Engineer: A helix glycine, with no side chain to keep a partner away, marks this site on a LysR family transcriptional regulator.

The target sequence is: MDLKQLRYFVAVAEELHFGRAAKRLFISQPALSFDIRKFEEQLGVQLLTRTNKTVSLTNAGQVLLGEARRLLLQANEAERMTVRSAHGLAGRLRIGFVNSMLYRGMPQAVKRFEADYPGVEIVLKEMNTSEQVHAIQRMQVDMGCAHWGNFPADVISTPIFSEPFLCCLPAAHPLARKRKVDLRALAQEPFILFPRTVSPHYHDLIIAQCVGAGFSPLIRHEARLWQTVVTMVGFGMGVALVPYTLRQMHDSRVSFLPLMSETLMSQVLLLRRSGDAEPVADRFVEYLRDAGGKPPGTAHSSASRRPS

The starting minibinder is: SGDYSVELLLYPAYQFLRNAYRYLRFVIEHPGDEDAEDAFEKFLDQAESGMNLLRFIARVIRERLRRQ

Backbone model:
Amino acid sequence: MDLKQLRYFVAVAEELHFGRAAKRLFISQPALSFDIRKFEEQLGVQLLTRTNKTVSLTNAGQVLLGEARRLLLQANEAERMTVRSAHGLAGRLRIGFVNSMLYRGMPQAVKRFEADYPGVEIVLKEMNTSEQVHAIQRMQVDMGCAHWGNFPADVISTPIFSEPFLCCLPAAHPLARKRKVDLRALAQEPFILFPRTVSPHYHDLIIAQCVGAGFSPLIRHEARLWQTVVTMVGFGMGVALVPYTLRQMHDSRVSFLPLMSETLMSQVLLLRRSGDAEPVADRFVEYLRDAGGKPPGTAHSSASRRPS
Amino acid sequence: SGDYSVELLLYPAYQFLRNAYRYLRFVIEHPGDEDAEDAFEKFLDQAESGMNLLRFIARVIRERLRRQ
């Protein structure tokens, strides 16, 4: 049993069609069919059943599919570890990310990492959370940076960033001179918000924050970029809740103020395939955490620490 | 629209209730800590916010069940 036989079998088992599998493998269909029969003969069992135009797995085939995938992953990891031992960190790291990561230092982390590890190529692919889960399962990306969701058992998640919201008010607003804002005082204000199609994560958290305060916000205007939200507030078109990191957008027409209540937290999760050992990814996560910075109050008291 | 996906509101509701639980647990386990009074006020605030959100979710679910 060799790795070529396993790759050929996995391709047929995944496609359930010899023609498509042969195209995927860049070989002729007769060659693929012959090699699969030879492999079955070597094992002494049938791995596939073939009826008129139908291919399916036998019980033995289903067992081998699981084992073959695991073995092929281990072979790939052994090759990466060998190359790494010769050159430090090397290879390609493919990362799915949600748009919010651009505001949390992803570009800076990539530039620093590539400068320190010139043998590594970072490839970024913008993907929503669902797309990232799918890409991880199909080995199209090596890791993801996504928002909260329900993940299948073969995808593990680890929190990597958490930040509160600030209130964004026009500088001339009566409450802009306060140290903190009671969100209830904004119940009758027009809100500027992302539509759910742009960011279900931010949309739902901000709605939930307002509902938690006892009101449904009047959504007067919609925007697609955080800079647009802040600019519209600066022109007096409404108020907004924005991620803490946006306080760095020094705009004299707005004030960024904390709420009196502790806000819901926007979270970013690191997604990986369960059982993957990827030292390049582990090292990059360190750079990503460093680029993200700290929100206020995270390092001061035990009551403000995440209790998990 | 005014129809929220209650499935996506479960995560925010979980956050409020988890925060409330953790602050309350801290108060119970460390009653003499200098931060205990502040933690208790945070518990009350997060518990109220969570209850408001759960009441909203309950109204949406009740309306869905009535339409079946």
């Amino acid at each position: 049993m060799d790795l070529k036989q396993l790759r050929y079998f996995v391709a047929v088992a995944e496609e359930l069609h010899f023609g498509r599998a042969a195209k995927r493998l860049f070989i002729s269909q007769p060659a693929l069919s012959f090699d699969i029969r030879k492999f079955e003969e070597q094992l002494g069992v049938q791995l596939l059943t073939r009826t008129n135009k139908t291919v399916s797995l036998t019980n033995a085939g289903q067992v081998l599919l699981g084992e073959a995938r695991r073995l092929l992953l281990q072979a790939n990891e052994a090759e990466r570890m060998t190359v790494r031992s010769a050159h430090g960190l090397a290879g390609r790291l493919r990362i799915g990310f949600v748009n919010s990561m651009l505001y949390r230092g992803m570009p800076q982390a990539v530039k620093r990492f590539e400068a320190d590890y010139p043998g590594v190529e970072i490839v970024l692919k913008e993907m929503n959370t669902s797309e990232q889960v799918h890409a991880i399962q199909r080995m199209q990306v090596d890791m993801g940076c996504a928002h909260w969701g329900n993940f299948p058992a073969d995808v593990i998640s680890t929190p990597i960033f958490s930040e509160p919201f600030l209130c964004c008010l026009p500088a001339a607003h009566p409450l802009a001179r306060k140290r903190k804002v009671d969100l209830r005082a904004l119940a009758q204000e027009p809100f500027i918000l992302f539509p759910r199609t742009v960011s279900p994560h931010y949309h739902d958290l901000i709605i939930a924050q307002c509902v938690g305060a006892g009101f449904s916000p009047l959504i007067r205007h919609e925007a697609r970029l955080w800079q647009t939200v802040v600019t519209m507030v600066g022109f007096g078109m409404g108020v907004a809740l924005v991620p803490y990191t946006l306080r760095q957008m020094h705009d004299s027409r707005v004030s960024f103020l904390p709420l009196m209540s502790e806000t819901l937290m926007s979270q970013v999760l690191l997604l990986r395939r369960s059982g993957d050992a990827e030292p390049v990814a582990d090292r990059f996560v360190e750079y990503l955490r460093d680029a993200g910075g700290k929100p206020p109050g995270t390092a001061h008291s035990s009551a403000s620490r995440r209790p998990s | 629209s005014g129809d929220y996906s209650v499935e996506l509101l479960l995560y925010p509701a979980y956050q409020f209730l988890r925060n409330a639980y953790r602050y309350l647990r801290f108060v119970i386990e460390h009653p003499g800590d200098e931060d205990a009074e502040d933690a208790f006020e945070k518990f009350l605030d997060q518990a109220e916010s969570g209850m408001n959100l759960l009441r909203f979710i309950a109204r949406v679910i009740r309306e869905r069940l009535r339409r079946q």

How does Y23L, in the binder's first helix, fare?

Analyst: Every structure and outcome here is computed, not measured. Y23L ranks worse than the start. Binder Tyr23 lies against target Glu262 and Ala303 and hydrogen bonds to the glutamate, while leucine meets target His300 instead. Losing the hydroxyl probably matters, though binder Leu8 also leaves target Asp204.

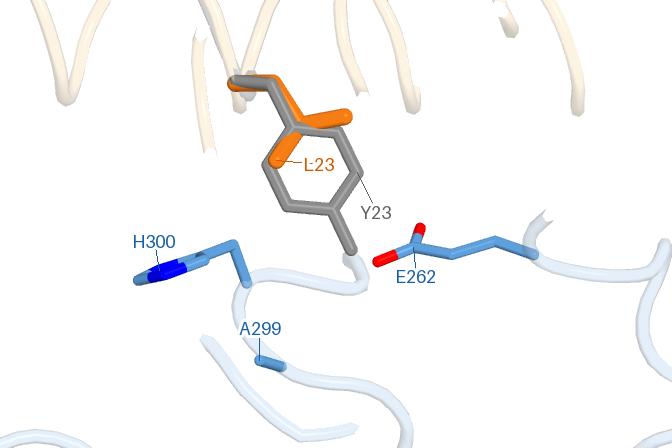
Y23L near target Glu262 and His300, with the old side chain gray, the new one orange and target residues blue. In every panel, a dashed line is a polar contact in that particular model; the description keeps to bonds found in a majority of the models.

Engineer: What about D35S, in the second helix?

Analyst: It ranks about the same, so the start remains the running best. Binder Asp35 only grazes target Ser302, and serine finds no lasting partner. The pose shifts, but this side chain seems to contribute little.

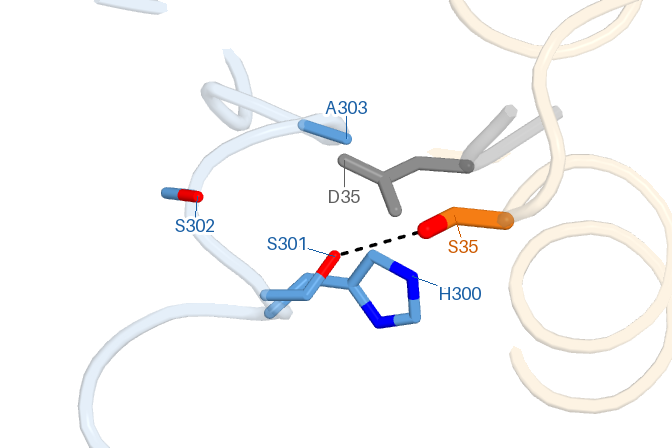
D35S near target Ser301, Ser302 and Ala303.

Engineer: And F16H with N19H, in the first helix?

Analyst: That mutant is predicted to bind far worse. Binder Phe16 rests on target Gly212 and Leu264, while Asn19 brushes target Glu262. The mutant cannot be placed reliably. A polar histidine may suit the nonpolar patch poorly, but neither replacement is tested alone.

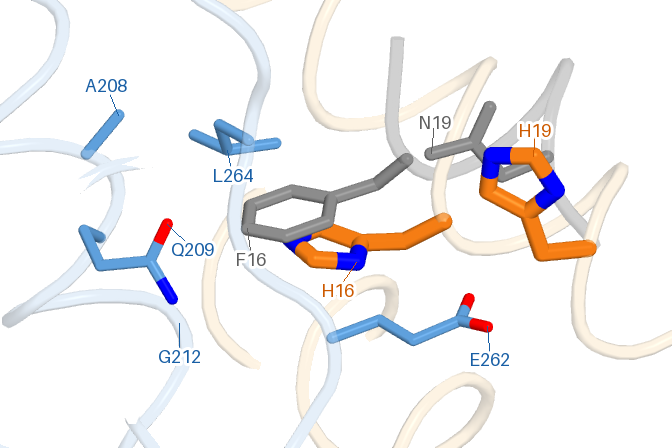
F16H and N19H with target Gly212, Glu262 and Leu264.

Engineer: What do L8F, H30N and S49A do together?

Analyst: They give a better predicted binder, which becomes the running best. In the first helix, binder position 8 moves from target Asp204 to Arg196, whose flat charged group can suit an aromatic ring. In the second, Ala49 sits on target Gly212 as serine does, and alanine generally favors helices. Binder loop position 30 has no stable contact either way. The credit cannot be divided.

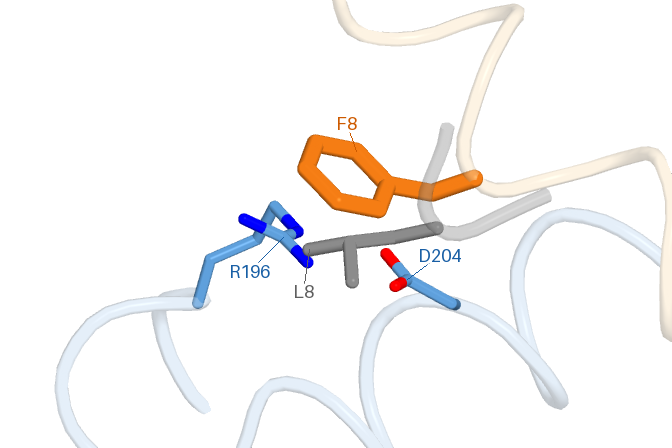
L8F with target Arg196 and Asp204.

Engineer: How about Q15K with L53R, one in each helix?

Analyst: The pair is far inferior by the score. Binder Gln15 touches target Leu264 and hydrogen bonds to the Met265 backbone, while binder Leu53 covers target Ala208 and Val211. No dependable pose emerges afterward. Burying positive charges against those nonpolar side chains is a plausible cost.

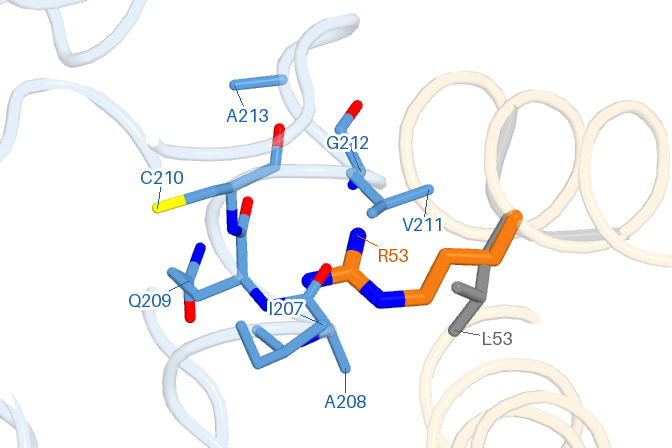
L53R overlaid on the earlier pose, near target Ala208 and Val211.

Engineer: And Q15Y, F26H and L53D?

Analyst: This mutant ranks far worse, and its placement is uncertain. It alters the same two contacting residues, plus binder Phe26, a first-helix residue without a steady partner. Both charges at position 53 accompany large losses, which suggests that target Ala208 and Val211 prefer a hydrocarbon neighbor. However, binder position 15 changes both times too.

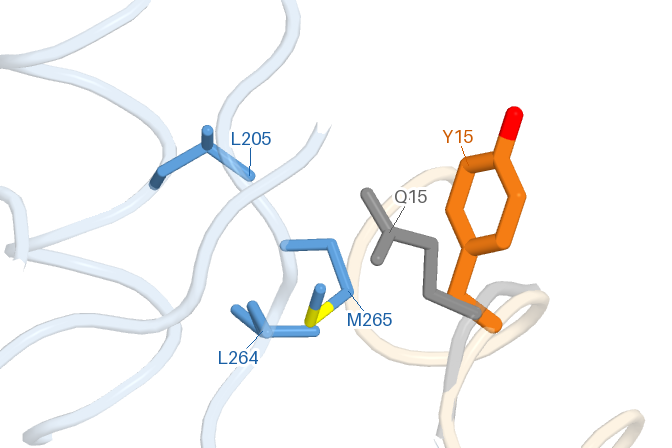
Q15Y overlaid on the earlier pose, near target Leu205, Leu264 and Met265.

Engineer: What comes of D35W, D45Y and N52F, all in the second helix?

Analyst: A far poorer predicted binder, with no trustworthy pose. In the running best, Asp45 hydrogen bonds to target Ser261, Asn52 bonds to the backbone of target Gly212, and Asp35 has no regular contact. Phenylalanine cannot supply asparagine's bond, and the added bulk may crowd the interface, though the individual effects are unknown.

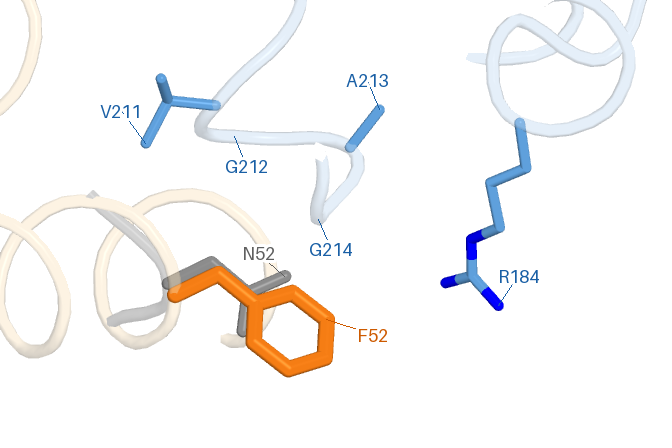
N52F overlaid on the earlier pose, near target Val211, Gly212 and Gly214.

Engineer: Where does S5D with Q15M land?

Analyst: It is superior by the score, and both replacements carry forward. Binder Met15 gives up glutamine's bond to target Met265, keeps Leu264 and reaches Trp148 and Leu205. A flexible nonpolar chain plausibly suits that hydrophobic cluster. Binder Phe8 also moves from target Arg196 to His203 and Ile207, while binder Arg22 nears the like charge of target Arg306. Loop position 5 of the binder has no steady contact before or after, but may still contribute.

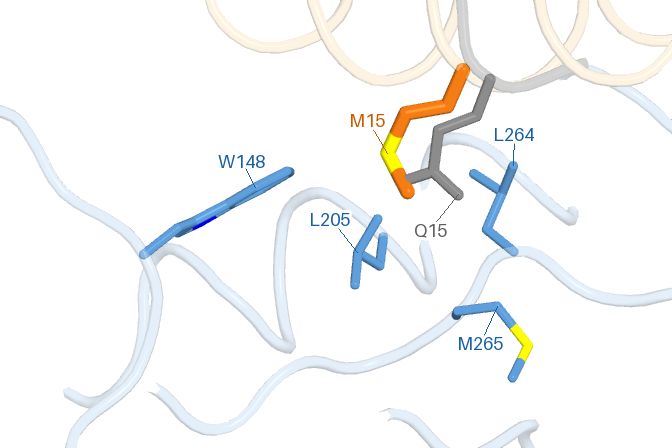
Q15M with target Trp148, Leu205, Leu264 and Met265.

Engineer: What about P12L, in the first helix?

Analyst: It is predicted to bind better and becomes the running best. Binder Pro12 contacts target Trp148 and Ala208, whereas leucine spans Leu205, Ala208 and Leu264. It probably fills that nonpolar surface more fully, and it restores a backbone NH that proline lacks.

The pose shifts as well. The backbones of binder Asp3 and Asp5 gain hydrogen bonds to target Arg196 and Asp204, and binder Tyr4 settles on target Ile207. Binder Phe8 leaves target His203 and Ile207, and binder Leu9 leaves target Ala208.

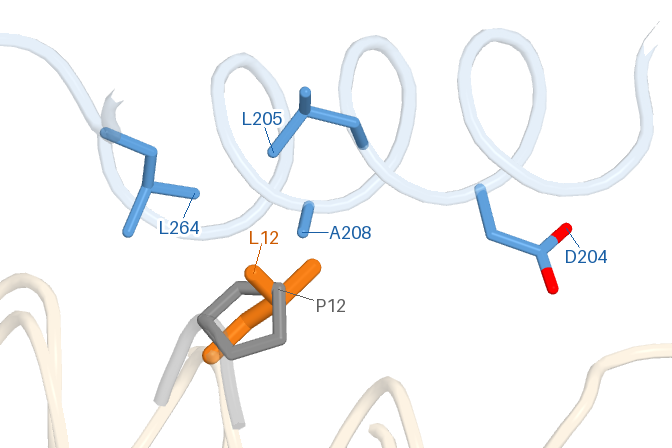
P12L with target Leu205, Ala208 and Leu264.

Engineer: How do Y4P and L53I compare with that?

Analyst: Together they rank far worse. Proline in the binder loop loses tyrosine's contact with target Ile207, and the neighboring backbone bond to target Asp204 disappears. Binder Ile53 keeps target Ala208 but misses Val211, and binder Phe16 loses target Gln209. Proline's rigidity, isoleucine's different branching or both could be responsible.

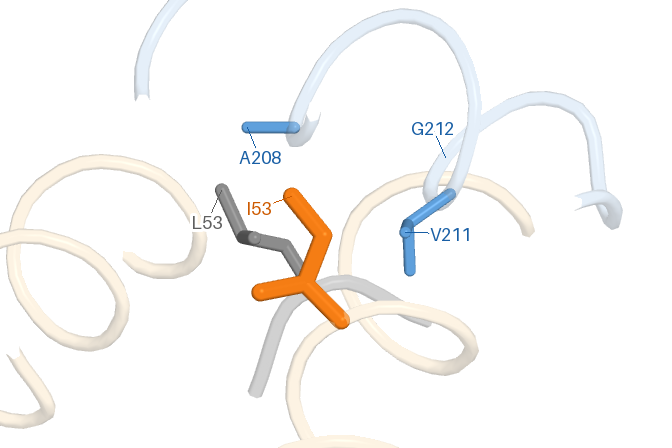
L53I with target Ala208, Val211 and Gly212.

Engineer: And D45E with N52Q, each one carbon longer?

Analyst: That is a poorer predicted binder. Binder Glu45 retains the bond to target Ser261. Binder Gln52 lies against target Gly212 and Gly214 but loses the backbone hydrogen bond, so asparagine's shorter reach may matter. Elsewhere, binder Asp33 gains a salt bridge to target Arg305, which binder Asp35 also touches, while binder Arg22 approaches the similarly charged target Arg306.

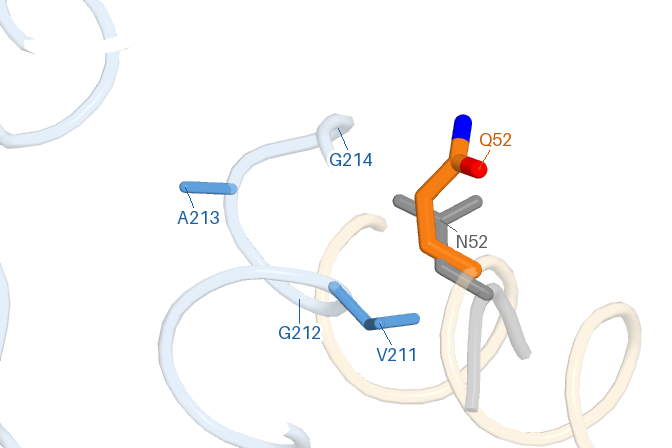
N52Q with target Gly212 and Gly214.

Engineer: What happens with N19D, E48L and N52T?

Analyst: The mutant is predicted to bind far worse. Binder Thr52 only skims target Val211, Gly212 and Gly214, without asparagine's hydrogen bond. The other contacts stay faint: binder position 19 trades target Glu262 for Ser302, and position 48, in the second helix, adds target Arg184 to Gly212. The pose moves, and binder Lys42 gains a salt bridge to target Glu262. The missing backbone bond is again a suspect, though not isolated.

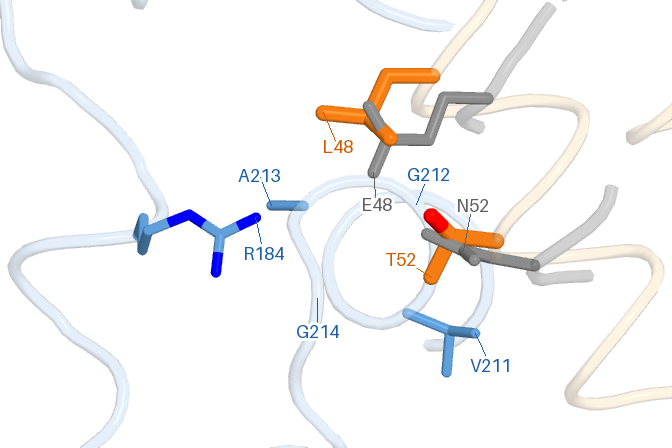
N52T and E48L with target Arg184, Val211, Gly212 and Gly214.

Engineer: How about F8L with E48T?

Analyst: It is inferior by the score. Binder Phe8 by now lies against target Trp148, His201, Asp204 and Leu205. In a shifted pose, leucine keeps all but Leu205. Binder position 48 hardly reaches target Gly212 in either form, so losing the broad ring is the likelier cause, although threonine also suits helices less well.

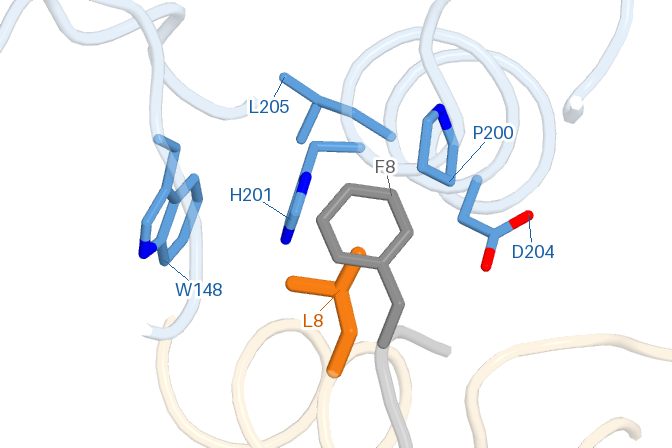
F8L with target Trp148, His201, Asp204 and Leu205.

Engineer: And L12Y?

Analyst: It ranks worse. Binder Tyr12 meets target Leu205, Ala208 and Leu264 just as leucine does, and binder Asp5 gains target His201, so the contacts do not explain the loss. The larger, more polar ring may simply fit less comfortably.

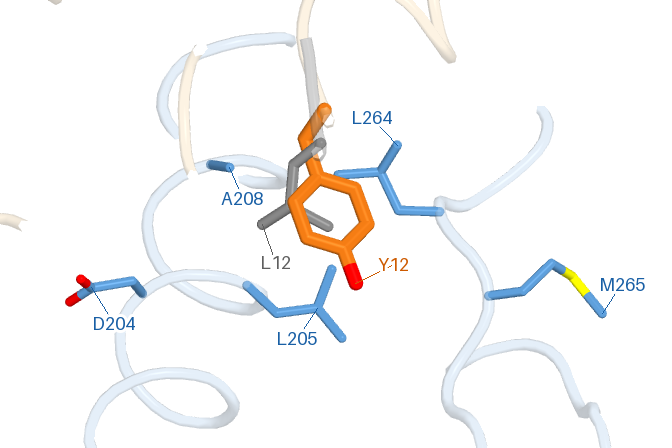
L12Y with target Leu205, Ala208 and Leu264.

Engineer: Which design is best overall?

Analyst: The one carrying S5D, L8F, P12L, Q15M, H30N and S49A. It is predicted to bind far better than the start, with a confidently modelled interface.

Its sequence is: SGDYDVEFLLYLAYMFLRNAYRYLRFVIENPGDEDAEDAFEKFLDQAEAGMNLLRFIARVIRERLRRQ

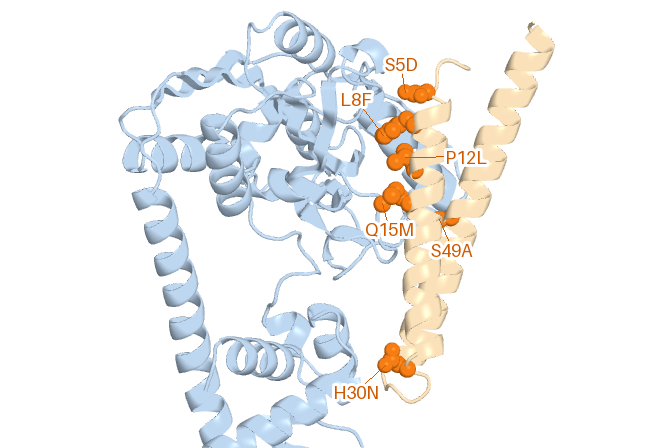
The final complex, with the target pale blue, the binder pale orange and side chains that differ from the start as orange spheres.

Engineer: So what does this target want from a binder?

Analyst: The predictions favor nonpolar cover along the target helix from His201 to Gly212 and over nearby Trp148 and Leu264. The binder supplies it with aromatic Tyr4, Phe8, Phe16 and Phe56, leucines at 9, 12 and 53, and a small Ala49 against the glycine. Leu12 has the cleanest support, outranking both proline and tyrosine in single replacements. Met15 arrives with a gain, though it is not among the final design's main contacts.

Around that core, the predictions favor keeping hydrogen bonds from binder Tyr23 to target Glu262, binder Asp45 to target Ser261, and binder Asn52 to the target Gly212 backbone. Binder Gln46 also bonds to the target Glu262 backbone, but is untested. Mostly on the evidence of combined replacements, the things to avoid in the binder are charges at 15 and 53, a polar ring at 16, proline at 4, and anything at 52 that gives up asparagine's backbone bond.